Q: A leucine on one of the target's helices sits among greasy binder side chains in the starting model. What are the two proteins?

A: The target is an NYN domain-containing protein from Eubacteriales, possibly just one domain of it, and its partner is a helical minibinder of 87 residues. Every structure and every verdict on binding here is computed, not measured.

Q: The target reads: MNTKKIVVLADIESVRVPFTSFEKALKEVSKYGDVAGCKFYGYSAKRTKDYADFIADNNYDALSSLAGKRKGKLDLRQVIDATRIAENRKIDGIFLLYGKGNIKPLISYLRNLGIEVYAGVITPDDNSAKCNQTIILEEGLLYTQVSHAAPKKAAPAPAPAARPAARPAAANDDDDIIAKLAALLGD

The starting binder reads: MSEFRELVRIFAEVIKEIVREVLAEGSPDEALQLLAELAEWAADHLEEFLEARRRRGEEVDESDYILARNFRRDLFEILKRRLEAEQ

Co-folded model of the target and the binder:
């Protein structure tokens, strides 16, 4: 009896959950087959440190963010890796944690080859609706922040934040940047 | 529409989105370098995709080989047309 083999491709920069939530999702995926390996995208020694022991202990690949990009958009490396895995014809399922963008054509491609596609998402979306299964990722280790952030009667208490306010997105509103790229592409 | 051509569109759209995000953050030299690297990497994988199917005895259209081989060049044309279409 052949057990299905599943590969995990996880963009942990874009799907930001604690490792414990990711580990629970792996246990759910294990109901569909054996997890043969994992690859991670958007790894950061500071931000995703809680994944480090798992990655090192299993000798998995973990790629840092694409140059200069910190937004939660789709990572082309993940898309390419998924197609390579599918064309090897040795893997029966792919569990994806993916960034924002239209991945539905990739999902259809994989499913047309007979590969089961599992989505790991915090909230179901149009992409996960096309997958064979959706696995909900828990945000669960944020309860300490919720306690500090949800005092109804003492809401204005200026307790030291458990972490600094999220840095403002770099206010790089240079309107000429797109025009410069367009000029280089032949405008 | 063939599955291969759909993959070409996926790669082009993802590359476009990545390059736009890098460009929006004020790094035009990084955006152009990234475009070149991603397009080259994607072209290599598209060629390997077709070759793997051929080795399995699957039919591969000759025009798809040409598209894969020229993906890097053609991506610049696709991006140019999309930027011009945005007005």
């Amino acid at each position: 009896m052949n057990t299905k083999k599943i590969v995990v491709l996880a963009d942990i920069e874009s799907v930001r959950v604690p490792f414990t939530s990711f580990e629970k999702a792996l246990k759910e995926v294990s109901k569909y087959g054996d997890v043969a390996g994992c690859k991670f995208y958007g790894y950061s020694a500071k931000r995703t440190k809680d994944y480090a022991d798992f990655i090192a202990d299993n000798n998995y690949d973990a790629l840092s963010s694409l140059a200069g990009k910190r937004k939660g958009k789709l990572d082309l490396r993940q898309v390419i890796d998924a197609t390579r895995i599918a064309e090897n014809r040795k893997i029966d399922g792919i569990f994806l944690l993916y960034g924002k963008g239209n991945i539905k054509p990739l999902i259809s491609y994989l499913r047309n080859l007979g590969i089961e596609v599992y989505a790991g998402v915090i909230t179901p979306d149009d992409n996960s609706a096309k997958c064979n299964q959706t696995i909900i990722l828990e945000e669960g280790l944020l309860y300490t922040q919720v306690s500090h952030a949800a005092p109804k009667k003492a809401a204005p208490a200026p307790a030291p934040a458990a972490r600094p306010a999220a840095r403002p997105a770099a206010a790089n509103d240079d309107d000429d940047i797109i025009a410069k790229l367009a000029a280089l592409l032949g405008d | 529409m063939s599955e291969f051509r759909e993959l070409v569109r996926i790669f082009a759209e993802v590359i476009k989105e990545i390059v736009r995000e890098v460009l929006a953050e004020g790094s035009p030299d990084e955006a152009l370098q990234l475009l070149a690297e991603l397009a080259e990497w994607a072209a290599d994988h598209l060629e390997e995709f077709l070759e793997a199917r051929r080795r399995r005895g699957e039919e591969v259209d000759e025009s798809d080989y040409i598209l894969a081989r020229n993906f890097r060049r053609d991506l610049f044309e696709i991006l140019k047309r999309r930027l011009e279409a945005e007005q």

Each round mutates the best design so far, the reference. Binder Arg5 and Arg20, in the first helix, have no steady target contact. What impact does R5E+R20F have?

A: Predicted binding strength increases, and this becomes the reference. The pose shifts, and Glu5 lies against target Lys180 and Leu184, forming a salt bridge with the lysine. Phe20 makes no lasting contact. The charge pairing plausibly helps, though neither mutation is tried alone.

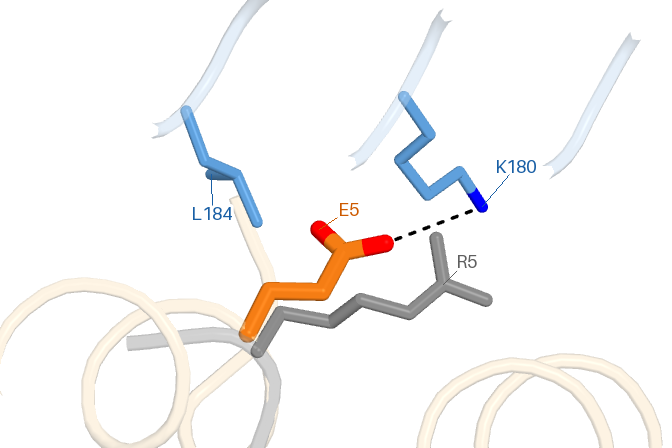
R5E beside target Lys180 and Leu184, with the old side chain gray, the new one orange and target residues blue. Here and below, any dashes link polar atoms that lie close in one sampled model; some don't hold up in repeat predictions, and the text doesn't count them.

Q: Binder Glu25, further along that helix, forms a salt bridge with target Arg70. After E25K, how well does the binder bind?

A: Probably far less well. No reliable pose emerges, perhaps because an attraction to Arg70 becomes a repulsion.

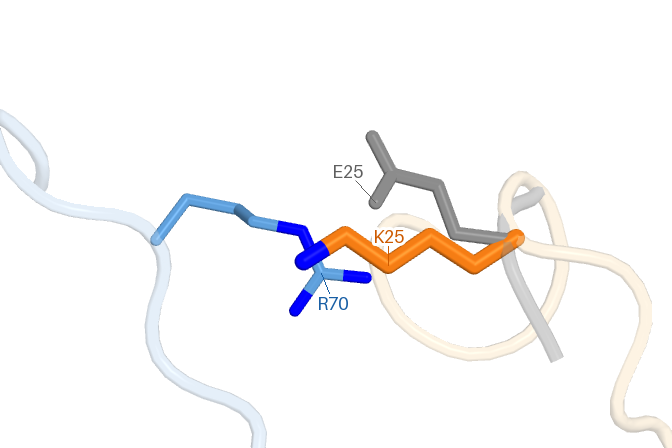
E25K with target Arg70.

Q: Binder Ile15, midway along the first helix, rests on that leucine, target Leu76. Does I15Y compromise binding?

A: Yes, severely, in the prediction, which finds no dependable placement. Tyrosine is probably too bulky for this snug hydrophobic spot.

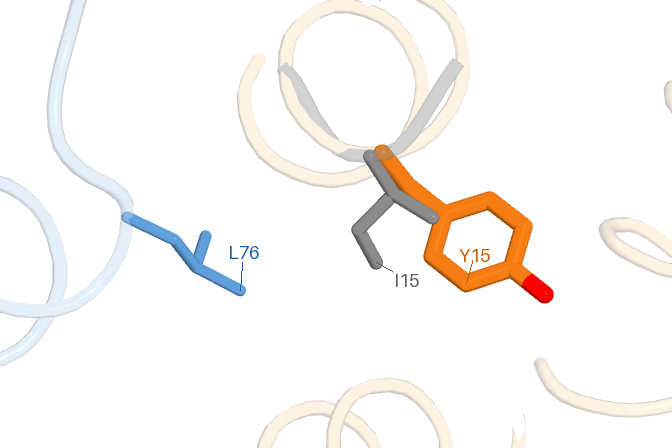
I15Y with target Leu76.

Q: Its neighbor Val14 touches target Leu74 and Leu76. Is the V14K variant worse than the reference?

A: Yes, it is predicted to be far worse, with no trustworthy pose. Burying a charge against leucines is likely costly.

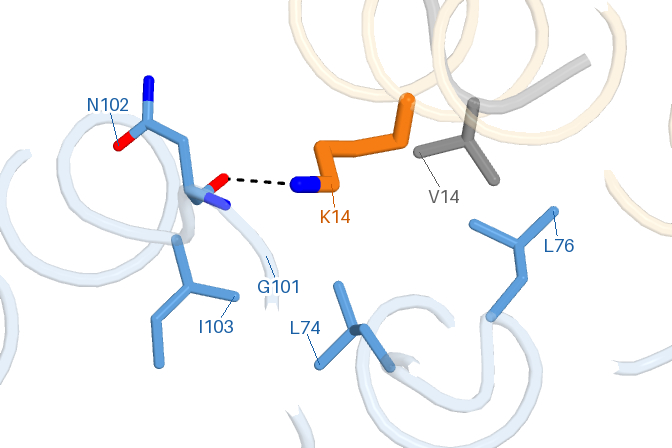
V14K among target Leu74, Leu76 and Asn102.

Q: In the binder's second helix, Asp44 has no steady contact, while Arg53 pairs with target Glu87 close to the like-charged Arg89. What consequence does D44Y+R53T have?

A: Predicted binding is about unchanged, so the reference stays. Tyr44 grazes target Arg84, and Thr53 loses contact. In a shifted pose, binder Glu48 and Glu58 lose their salt bridges, while binder Glu3 and Glu17 reach target Tyr109 and Asn102, respectively. Gains and losses may cancel.

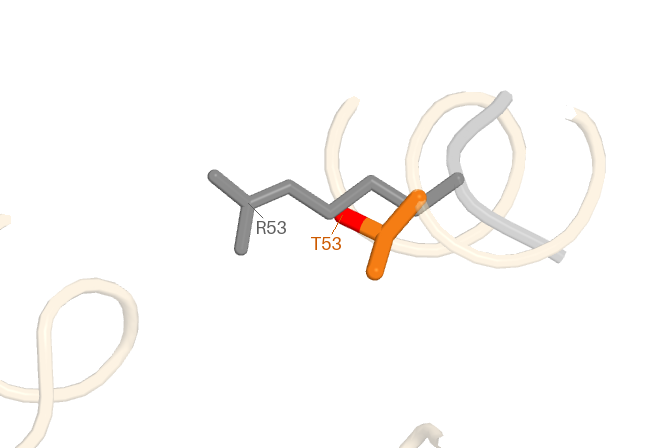
R53T, with no target residue near enough to draw.

Q: Binder Ala43, also in the second helix, has no regular contact with the target. What is the impact of A43K?

A: Computed binding strength decreases. Lys43 makes no contact either, but the pose moves, forming new contacts while separating binder Met1 from target Leu184 and binder Glu5 from target Lys180. The effect seems indirect.

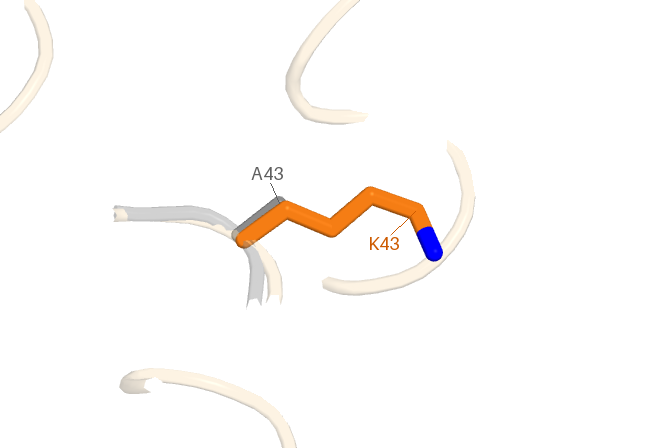
A43K, with no target residue close enough to show.

Q: Binder Glu21, in the first helix, brushes target Arg70 and Lys73, and binder Arg53 still pairs with target Glu87. How well does E21F+R53S bind?

A: Probably much less well, and no credible pose is found. Phenylalanine may suit that positive patch poorly. Arg53 was replaced earlier without a net loss, which casts suspicion on E21F but does not isolate it.

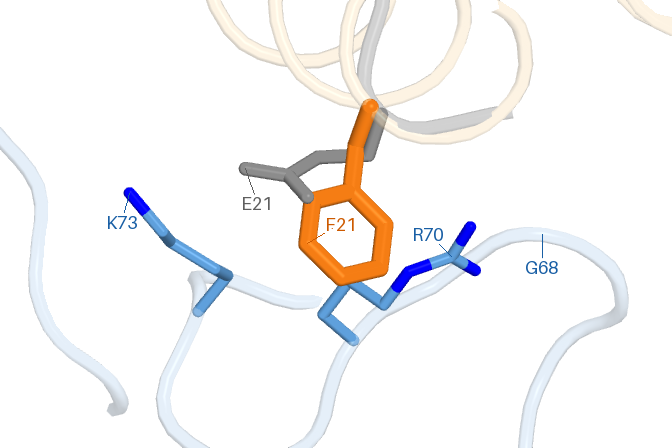
E21F near target Gly68, Arg70 and Lys73.

Q: Binder Glu48, in the second helix, pairs with target Arg84, while binder Arg69, in the third, has no steady partner. Does E48L+R69H compromise binding?

A: Yes, according to the model. Neither new residue keeps a target contact, and the shifted pose also breaks binder Glu58's bridge to target Arg89. Losing these charge pairs may explain the drop, though the mutations cannot be judged separately.

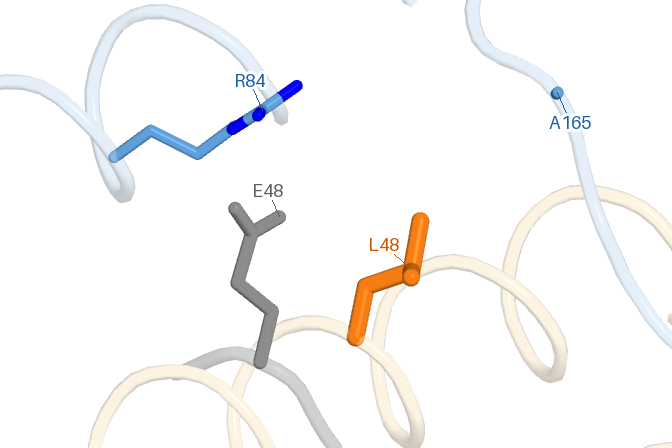
E48L near target Arg84 and Ala165.

Q: In the first helix, binder Glu13 sits near the like-charged target Asp187, and binder Glu21 skims target Arg70 and Lys73. Is E13D+E21R worse?

A: Yes, it is predicted to be worse. The binder takes a different pose, with Arg21 against target Tyr109 and bridging to Glu87, and Asp13 just reaching target Leu185. Both replacements of Glu21 remove an acid from a positive patch, a possible cause, though each has a companion mutation.

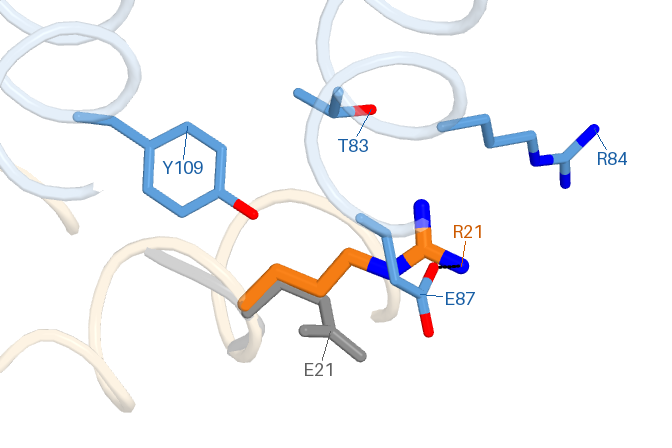
E21R with target Thr83, Arg84, Glu87 and Tyr109.

Q: Binder Glu3, at the start of the first helix, lightly touches target Tyr109 and Asn112. What consequence does E3K have?

A: Modelled binding becomes stronger, and this is the new reference. Lys3 only grazes target Tyr109, while binder Leu67 gains contact with target Ile177. A positive charge may suit the vicinity of target Glu87, but the contacts offer no clear explanation.

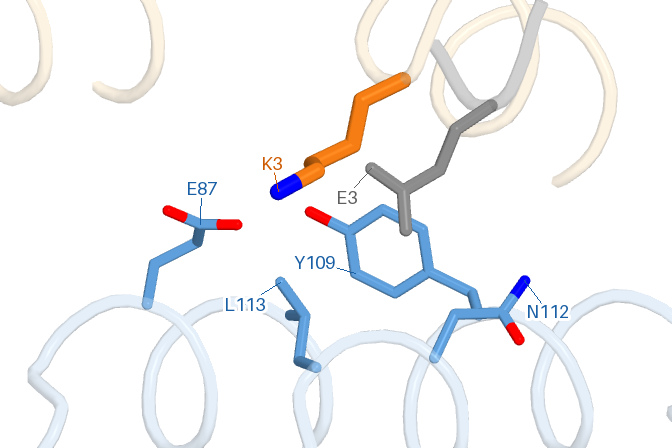
E3K near target Glu87, Tyr109, Asn112 and Leu113.

Q: Binder Ile18, in the first helix, brushes target Arg70, Leu74 and Leu76. Binder Ile78, in the third, rests on target Leu181 and Ala182. What impact does I18W+I78W have?

A: Expected binding strength decreases. Trp18 reaches target Leu66, Lys69, Leu74 and Asp75, but Trp78 loses contact, and the shifted pose releases binder Met1 and Glu5. Either large ring could be disturbing the fit.

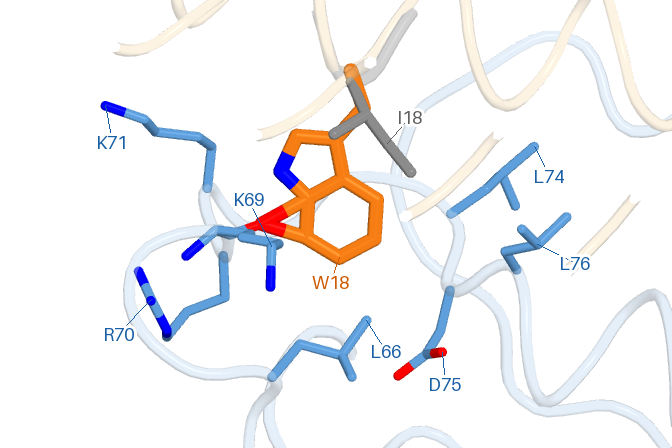
I18W among target Leu66, Lys69, Leu74, Asp75 and Leu76.

Q: Binder His45, in the second helix, lies against target Ile80 and Arg84. After H45I, how well does it bind?

A: Probably less well than the reference. Ile45 keeps the Ile80 contact but loses Arg84. Histidine's polar ring seems better suited to this border between greasy and charged surface.

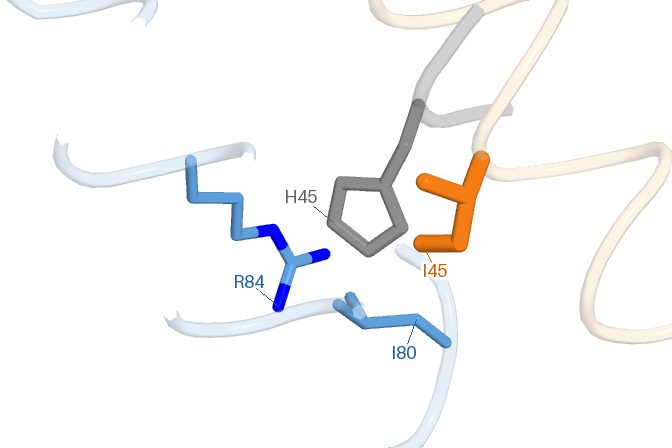
H45I with target Ile80 and Arg84.

Q: Binder Ala12, in the first helix, nestles against target Leu185. Does A12W compromise binding?

A: Yes, the predicted loss is large. Trp12 meets target Leu181 instead, and the pose shifts. New contacts form around target Arg70, but binder Met1 and Glu5 lose their hold on target Leu184 and Lys180. There is probably room only for a small side chain.

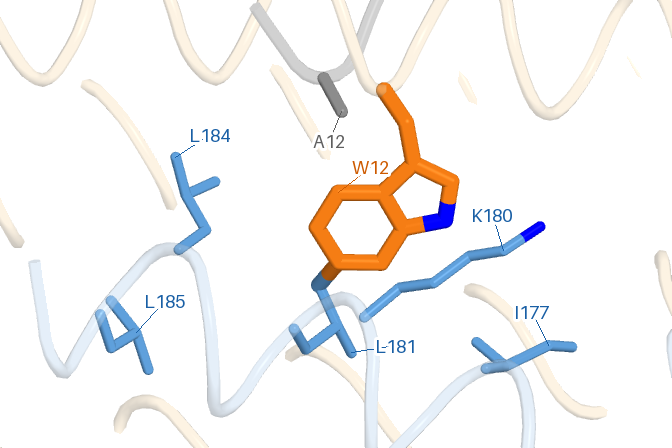
A12W with target Lys180, Leu181, Leu184 and Leu185.

Q: Binder Glu17, in the same helix, makes glancing contact with target Leu74, Gly101 and Asn102. Is E17Q worse?

A: No, it is predicted to be far better and becomes the reference. Gln17 settles against target Asn102 and hydrogen-bonds to its backbone, while binder Val22 and Glu30 engage target Arg70. The amide likely helps because it can donate a hydrogen bond, unlike charged glutamate, and is easier to bury.

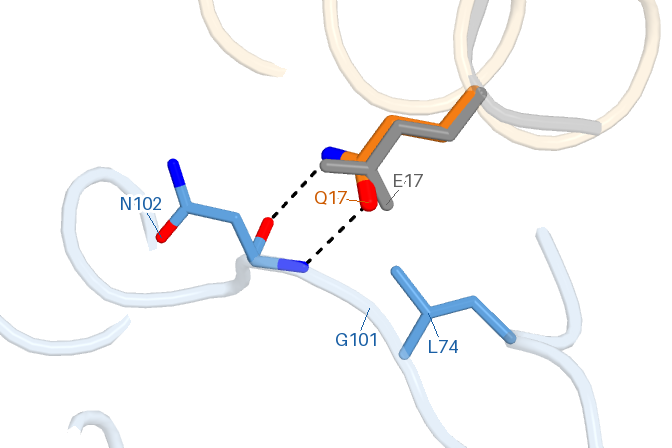
E17Q with target Leu74, Gly101 and Asn102.

Q: In this reference, binder Glu13 in the first helix and Glu37 in the second have no steady target contact. What consequence does E13D+E37K have?

A: Predicted binding becomes stronger, and both mutations are kept. Asp13 brushes target Asn102 and Leu185, and Lys37 makes no lasting contact. That hardly explains the gain, and neither can take sole credit.

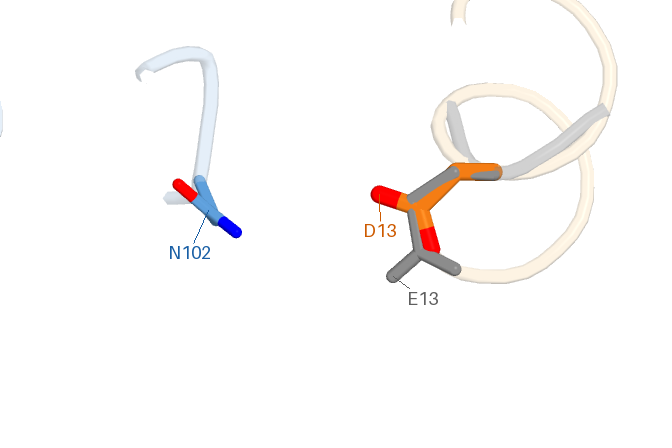
E13D near target Asn102.

Q: Which design is best overall?

A: That last one, E3K+R5E+E13D+E17Q+R20F+E37K. It is predicted to bind far better than the start, with a confidently modelled interface.

Its sequence is: MSKFEELVRIFADVIKQIVFEVLAEGSPDEALQLLAKLAEWAADHLEEFLEARRRRGEEVDESDYILARNFRRDLFEILKRRLEAEQ

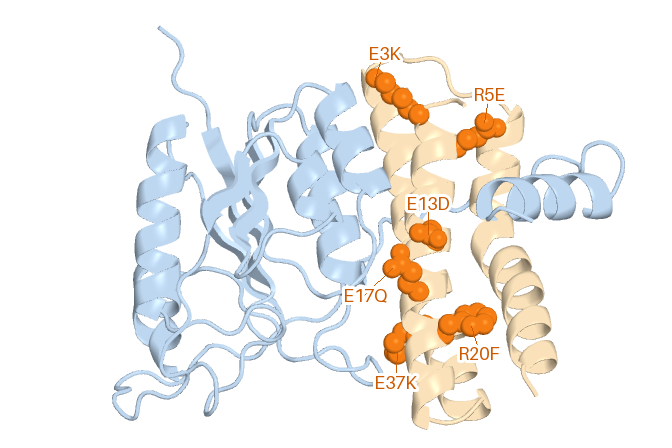
The final complex, with the target pale blue, the binder pale orange and side chains that differ from the start as orange spheres.

Q: What does this target want from a binder?

A: The predictions favor a hydrophobic center, with binder Val14, Ile15, Ile18 and Leu38 around target Leu76, and binder Leu7, Ile10 and Phe11 covering target Val79, Ile80, Thr83, Pro105 and Tyr109. Binder Leu67, Phe71 and Ile78 add greasy contact with target Leu181.

At the rim, they favor acids facing the target's positive residues: binder Glu5 with Lys180, Glu25 with Arg70, Glu48 with Arg84 and probably Glu21 with Lys73. They also prefer a neutral amide at binder position 17 for target Asn102's backbone, histidine at 45 and lysine at 3.

They disfavor a charge at binder position 14, large rings at 12 or 15, tryptophans together at 18 and 78, and a positive residue at 25. Even a position with no target contact, such as 43, can unsettle the modelled pose.